User: Which surface does this nanobody cover on its target, a bacterial DUF2116 family Zn-ribbon domain-containing protein?

Target sequence: MKGCLECGRELLGRCDKKYCSDGCRNSYNNRVHREEMEESRLINRILNNNRKILKGLIIAGRRSSTLLELSEKGFNFRYSTSFEMKKNRKVVIYCYNYSYIIGSKGIVYVAQKII

Starting nanobody: QVQLQESGGGLVQAGGSLRLSCAASGRISIIFAIGWFRQAPGTEREFVAAIEWRSGNTYYADSVKGRFTISIDKAKNTVYLQMNSLKPEDTAVYYCAAAVLTRRGYEYPYWGQGTQVTVSS

Predicted complex (target, then binder):
Amino acid sequence: MKGCLECGRELLGRCDKKYCSDGCRNSYNNRVHREEMEESRLINRILNNNRKILKGLIIAGRRSSTLLELSEKGFNFRYSTSFEMKKNRKVVIYCYNYSYIIGSKGIVYVAQKII
Amino acid sequence: QVQLQESGGGLVQAGGSLRLSCAASGRISIIFAIGWFRQAPGTEREFVAAIEWRSGNTYYADSVKGRFTISIDKAKNTVYLQMNSLKPEDTAVYYCAAAVLTRRGYEYPYWGQGTQVTVSS
């Protein structure tokens, strides 16, 4: 006996049937889509917060910060939009239109990427 | 290309208020943000507050957060800094500056002449 993927009721008829109704099919598909979008929204919030922190430093006229200061402002180092290896082994990390380089002694250099 | 004129400085008692104005003229379209900076004798110029021209987003130094408010009147091309609960440590020359986007990122190439704010104890 197999059940509807959404409601669990017994499915009768064709052996490849997954839903007892179009309503259950739509409900299941909508729920799965919502769960995937929730993950994307979380990551986007993290990236947008990181961008706001970098922008605030630039607007204040700064070109550097520290790992400690960024952490205290809520910067999440686990997420970026991309990174790029430069010559001399420098890694430039991007958060949308902003960039940062983690240097020695916990110093972080920040800039706005011109696109 | 962009001219900035500050006004509203003066002498005020501790706990008092002042409102600074920064009137912008010239090529307004290139302005990304207007920032206020201040410099006391023997110190480096420090950031106070900024407002983005288009979005209205605001930024404050920790030392002034909750006491100062920056705002913009786009019709008059004027940015205001409302300074409340003033302290003697707020004594400085206040400068407005216009940020533009250059090939190197945001830069502040345009500055006003400065206006003195003195807070007596």

Reply: It covers a helix bearing target Lys55, Ile58, Ile59 and Ala60, and reaches the C-terminal tail around target Gln112. All structures and binding effects here are a model's plausible estimates, not measurements.

Numbering is sequential along each chain, and residues belong to the binder unless marked as the target's. The CDRs are the binder's variable loops.

User: Does Tyr106 to Arg, in CDR3, reduce the binder's affinity?

Reply: Tyr106 rests against target Ile58 and Gln112. Replacing it leaves predicted affinity about as it is, so the start remains the running best. Arg106 finds no lasting partner, and Leu101 leaves target Ile114. The contacts don't explain why these losses cost so little.

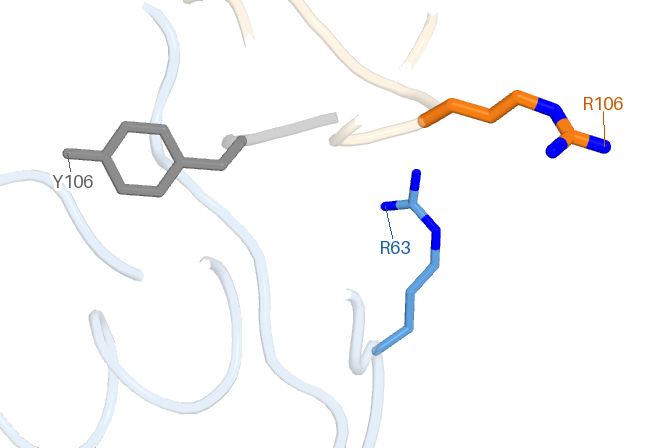
Tyr106 to Arg near target Arg63, with the old binder overlaid on the new pose, the old side chain gray, the new one orange and target residues blue. Only one of the repeated predictions is pictured each time, with dashes for its possible hydrogen bonds; some don't hold up in repeat predictions, and the text doesn't count them.

User: Weaker or stronger: the binder with Tyr106 to Leu?

Reply: This again removes the ring lying against target Ile58 and Gln112. Predicted binding is stronger, making this the running best. Leu106 keeps the contact with target Ile58, and its backbone hydrogen-bonds to target Gln112. A smaller hydrophobic side chain may let the loop settle closer to the tail.

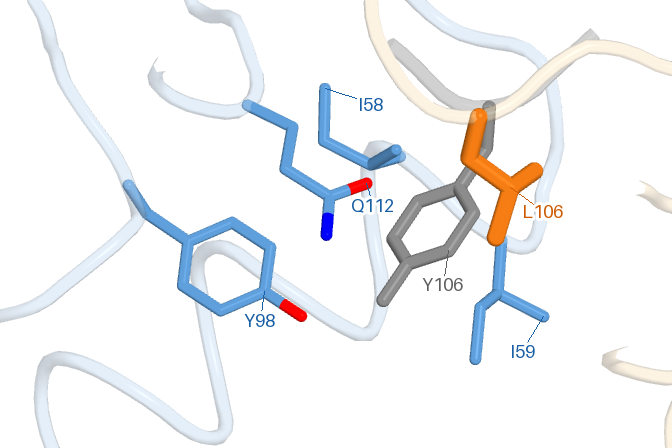
Tyr106 to Leu, with target Ile58, Ile59, Tyr98 and Gln112.

User: Does Leu101 to Tyr, also in CDR3, weaken or strengthen binding?

Reply: Leu101 now only grazes target Gln112. Modelled binding is steady with tyrosine, so leucine stays. Tyr101 lies against target Gln112 and hydrogen-bonds to it, but that bond may merely replace one with water.

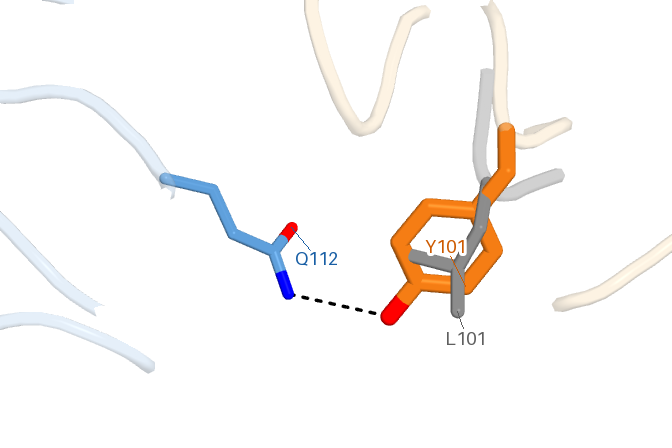
Leu101 to Tyr beside target Gln112.

User: Is the binder improved by Phe32 to Tyr in CDR1 with Glu52 to Ile in CDR2?

Reply: Both original residues touch target Ile59, and Glu52 forms a salt bridge with target Lys55. No improvement appears: predicted binding hardly changes, and the pair is dropped. Ile52 still meets target Ile59, while Tyr32 hydrogen-bonds to target Lys55, possibly offsetting the lost bridge.

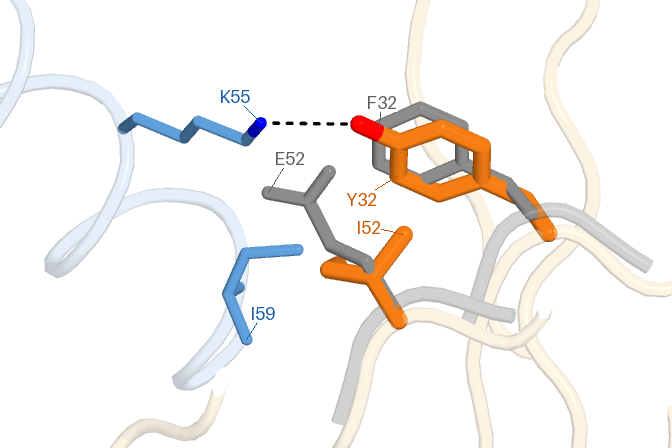
Phe32 to Tyr and Glu52 to Ile, with target Lys55 and Ile59.

User: Describe the change in predicted affinity from Glu52 to Ser with Arg104 to Met.

Reply: Glu52 pairs with target Lys55 and touches target Ile59, while Arg104 in CDR3 brushes target Gln112. Predicted affinity falls sharply, and the running best stands. No reliable pose emerges. Serine may be too small to replace either glutamate contact, though the methionine could also be responsible.

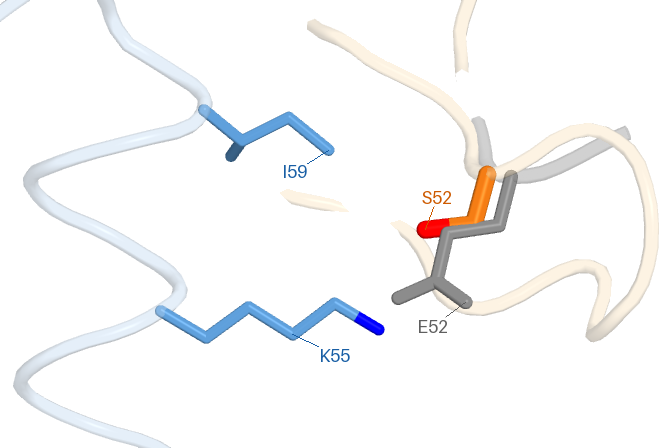
Glu52 to Ser, with target Lys55 and Ile59.

User: Do Tyr59 to Asp in CDR2 and Tyr108 to Leu in CDR3 reduce affinity?

Reply: Tyr59 covers target Lys55, Gly56 and Ile59, and Tyr108 hydrogen-bonds to the backbone of target Ile59. Yes, the mutations greatly reduce predicted affinity, so both tyrosines stay. The binder can't be placed with confidence. Losing both rings probably strips packing and hydrogen bonding from the helix, but their shares can't be separated.

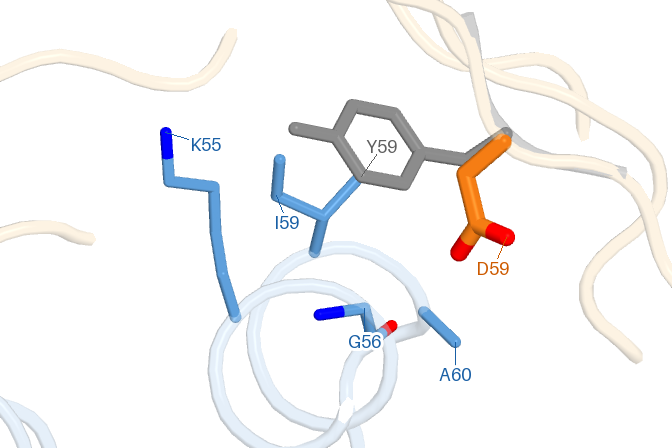
Tyr59 to Asp, overlaid on the earlier pose, with target Lys55, Gly56, Ile59 and Ala60.

User: Weaker or stronger: Phe32 to Tyr with Ala99 to Met?

Reply: Phe32 leans on target Ile59, while Ala99 in CDR3 has no consistent contact. The design is predicted to bind more strongly and becomes the running best. Tyr32 still touches target Ile59, and Met99 reaches target Ile58 and Ile59. Leu106 also gains packing against target Gln112, and Tyr108 against target Gly61. Methionine plausibly fills a hydrophobic gap, although neither mutation is tested alone.

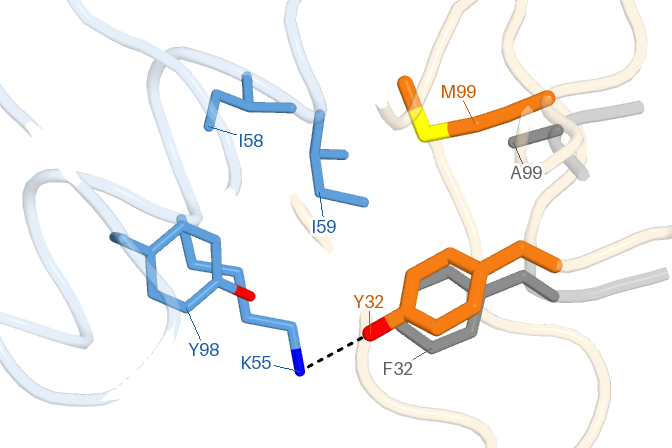
Phe32 to Tyr and Ala99 to Met, with target Lys55, Ile58, Ile59 and Tyr98.

User: Does Arg103 to Ser, in CDR3, weaken or strengthen binding?

Reply: Arg103 only skims target Ile114. Computed binding moves neither way, and arginine stays. Serine skims the same residue, suggesting that this side chain contributes little.

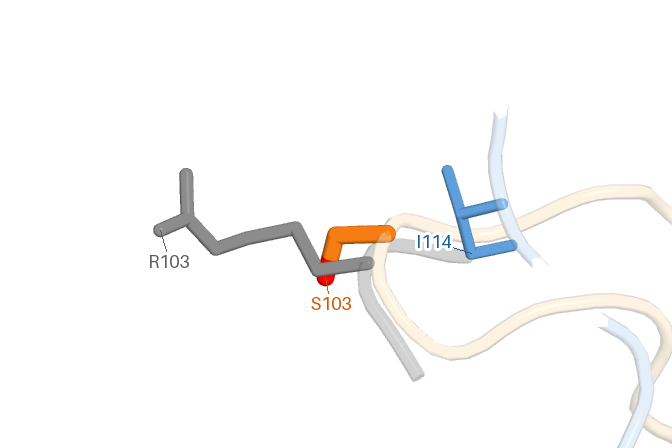
Arg103 to Ser beside target Ile114.

User: Is the binder improved by Ala33 to Val, in CDR1?

Reply: Ala33 scarcely reaches target Ile59. The mutation does improve predicted binding, giving a new running best. Val33 sits against that isoleucine, its extra methyl groups probably tightening the hydrophobic fit.

Its neighbours adjust too. Framework Phe47 gains contact with target Ile59, and Tyr32 moves from target Ile59 to target Ile115. Tyr59 leaves target Gly56 and gains a hydrogen bond to target Lys55.

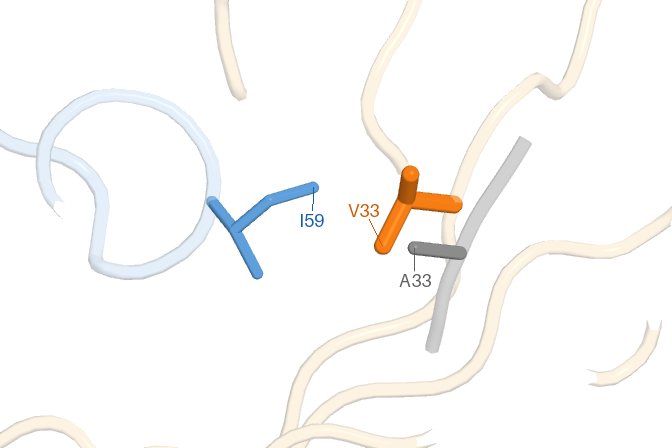
Ala33 to Val beside target Ile59.

User: Describe the change in predicted affinity from Arg104 to Gly.

Reply: Arg104 now lies near target Arg63, another positive charge. Predicted affinity holds steady without it, so the mutation isn't kept. Gly104 lightly touches target Ala111 and Lys113. Perhaps the repulsion is mild, or a floppier loop cancels the relief.

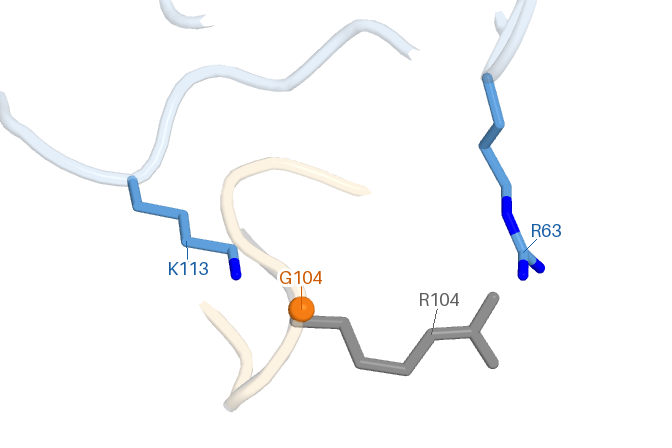
Arg104 to Gly, with target Arg63 and Lys113.

User: Do Ala50 to Tyr, in CDR2, and Leu106 to Gly reduce affinity?

Reply: Ala50 just reaches target Ile59. Leu106 nestles against target Gln112 and Ile115, with a backbone-to-backbone hydrogen bond to the glutamine. Yes, expected affinity drops steeply, and both mutations are discarded. There is no dependable pose to inspect. Tyrosine may crowd the helix, glycine may loosen the hold on the tail, or both.

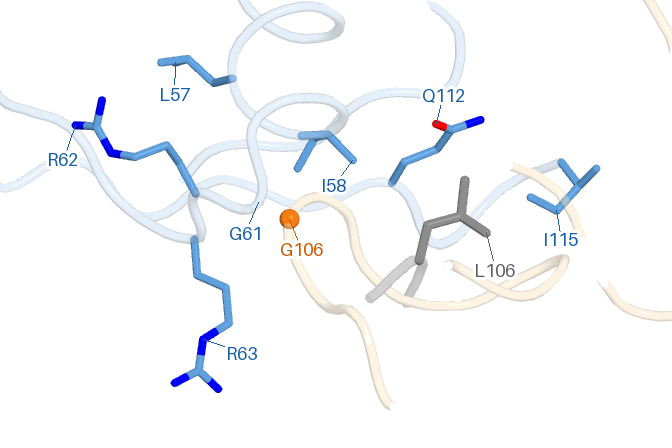
Leu106 to Gly, overlaid on the earlier pose, with target residues including Ile58, Arg63, Gln112 and Ile115.

User: Weaker or stronger: Tyr32 to Ser with Tyr59 to Leu?

Reply: Tyr32 contacts target Ile115, while Tyr59 lies along target Lys55 and Ile59 and hydrogen-bonds to the lysine. Predicted binding is weaker, so the running best stands. Ser32 has no stable partner, and Leu59 touches target Gly56 and Ile59 but loses the lysine. Phe47 parts from target Ile59, Leu101 from target Ile115, and Arg104 from target Arg63. The smaller side chains probably cover helix and tail less well.

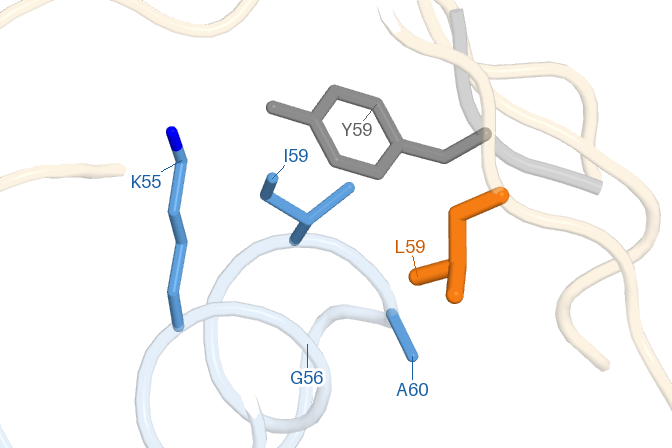
Tyr59 to Leu, with target Lys55, Gly56, Ile59 and Ala60.

User: Does Ser55 to Gly, in CDR2, weaken or strengthen binding?

Reply: Ser55 makes no persistent contact with the target. Modelled binding is steady, and serine stays. Glycine makes none either, which likely explains the result. A salt bridge appears between Glu107 and target Arg63, without evident benefit.

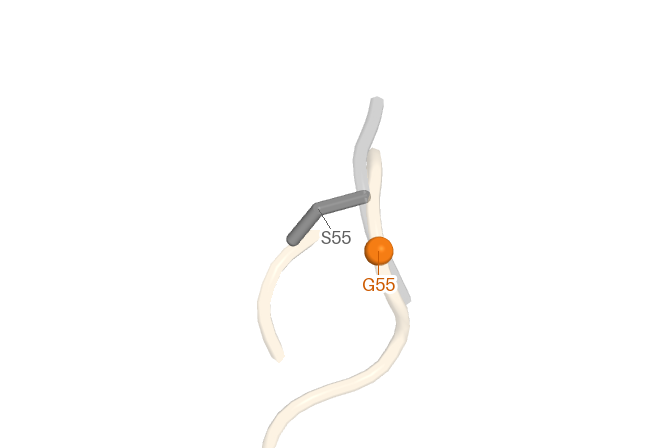
Ser55 to Gly, with no target residue near enough to draw.

User: Is the binder improved by Arg104 to Lys with Gly105 to Arg, both in CDR3?

Reply: Arg104 sits near target Arg63, and Gly105 grazes target Gln112 and Lys113. It appears not: predicted binding worsens, and neither mutation is kept. Lys104 has no settled contact, while Arg105 now brings positive charge near target Arg63. The pose shifts, with Tyr32 and Leu101 leaving target Ile115 and Phe47 leaving target Ile59. New contacts from Tyr59 to target Gly56 and Leu106 to target Ile58 seemingly can't compensate. The loop may need glycine's small size or flexibility.

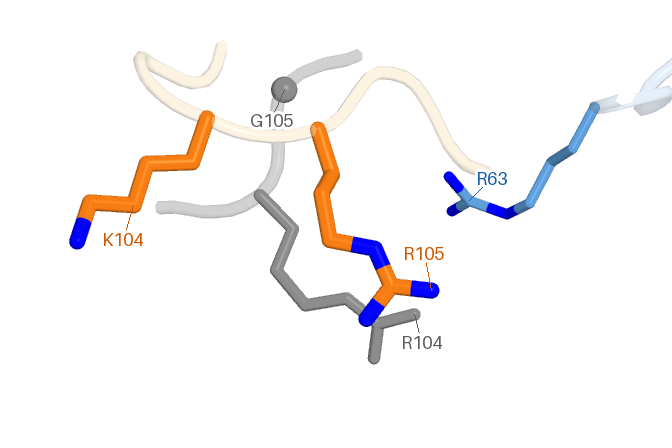
Arg104 to Lys and Gly105 to Arg near target Arg63, with the old binder overlaid on the new pose.

User: Describe the change in predicted affinity from Tyr59 to Phe with Gly105 to Gln.

Reply: Tyr59 offers a hydrogen bond to target Lys55 alongside its packing, and Gly105 brushes the tail. Predicted affinity falls, leaving the running best unchanged. Phe59 still rests on target Lys55 and Ile59 but lacks the hydrogen bond, and Gln105 skims target Arg63. The binder shifts, taking Tyr32 and Leu101 off target Ile115 and Arg104 away from target Arg63. Losing either the hydroxyl or the glycine could be the cause.

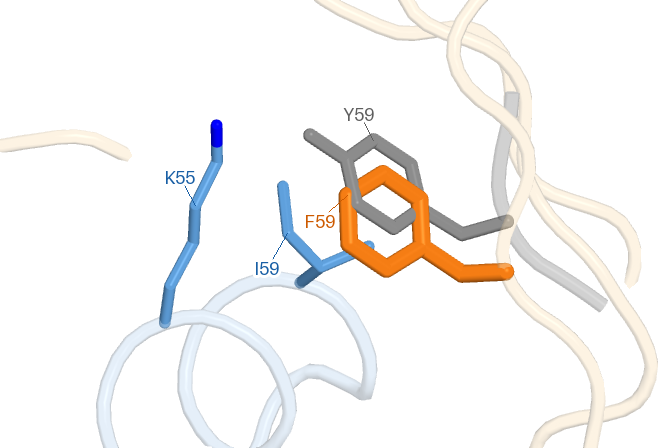
Tyr59 to Phe, with target Lys55 and Ile59.

User: Do Tyr59 to Arg and Leu106 to Arg reduce affinity?

Reply: Tyr59 holds target Lys55 and Ile59, and Leu106 holds target Gln112 and Ile115. Yes, computed affinity is far lower, so both are retained. Arg59 touches target Gly56 and Ile59 but loses the lysine. Arg106 keeps the backbone bond and packing with target Gln112, but it, Tyr32 and Leu101 all lose target Ile115. Leu101 moves to target Ile114, and Glu107 pairs with target Arg63.

Added positive charge probably suits this basic surface poorly. Still, Arg106 roughly matches tyrosine in the starting design, so the cost there may be the loss of leucine's fit.

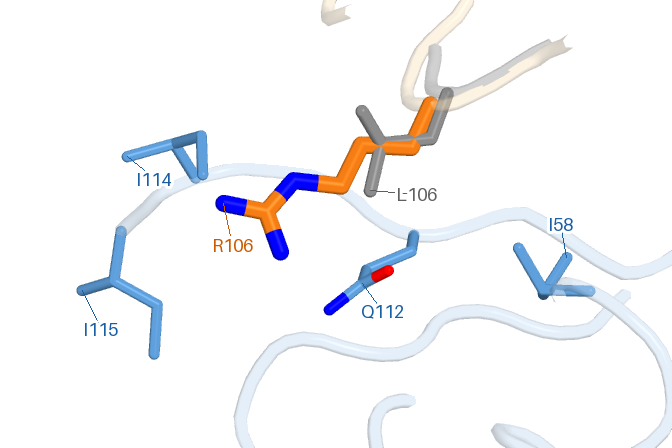
Leu106 to Arg, with target Ile58, Gln112, Ile114 and Ile115.

User: Weaker or stronger: Arg103 to Lys with Leu106 to Phe?

Reply: Arg103 now grazes target Lys113, while Leu106 fits against target Gln112 and Ile115. Predicted binding is weaker, and the pair is dropped. Lys103 brushes target Ile114. Phe106 touches target Gln112 without the backbone bond, and it, Tyr32 and Leu101 lose target Ile115, although Glu107 gains a salt bridge to target Arg63. Since position 103 tolerates serine, the bulky ring is the likelier cause.

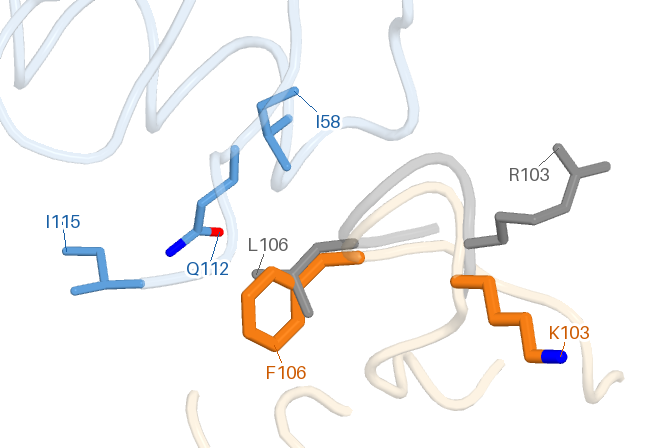
Leu106 to Phe and Arg103 to Lys, with target Ile58, Gln112 and Ile115.

User: Which design comes out best overall?

Reply: The one carrying Tyr106 to Leu, Phe32 to Tyr, Ala99 to Met and Ala33 to Val. It is predicted to bind far better than the start, with moderate confidence in the modelled interface.

Final sequence: QVQLQESGGGLVQAGGSLRLSCAASGRISIIYVIGWFRQAPGTEREFVAAIEWRSGNTYYADSVKGRFTISIDKAKNTVYLQMNSLKPEDTAVYYCAAMVLTRRGLEYPYWGQGTQVTVSS

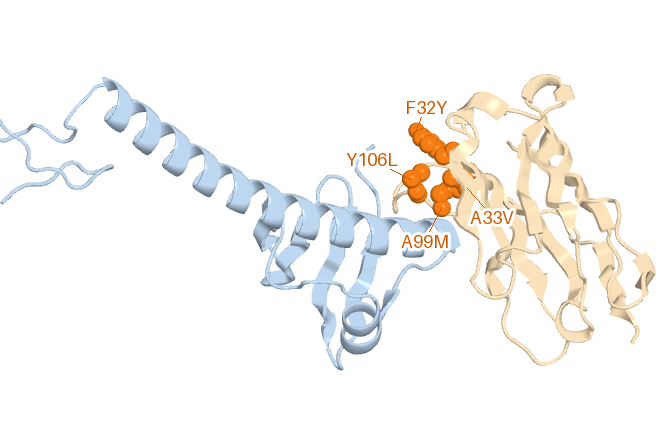
The whole final complex, with the target pale blue, the binder pale orange and side chains that differ from the start as orange spheres.

User: What does this target want from a binder?

Reply: The predictions favor close hydrophobic cover of the helix: Met99 on target Ile58, Val33 and Phe47 on target Ile59, and framework Phe37 and Phe47 on target Ala60. Polar contacts border that patch. Tyr108 hydrogen-bonds to the backbone of target Ile59, while Tyr59 and Glu52 engage target Lys55, although Ile52 is tolerated alongside Tyr32.

At the tail, they favor leucine at 106 over an aromatic ring or arginine, with its backbone bonded to target Gln112 and its side chain joining Tyr32 and Leu101 around target Ile115. The single mutations at binder positions 55, 101, 103 and 104 make little difference.

They disfavor designs that replace Tyr59, enlarge Gly105 or pull away from target Ile115, and strongly disfavor Ser52 with Met104 and Tyr50 with Gly106. These warnings all come from paired mutations, so each residue's share remains uncertain.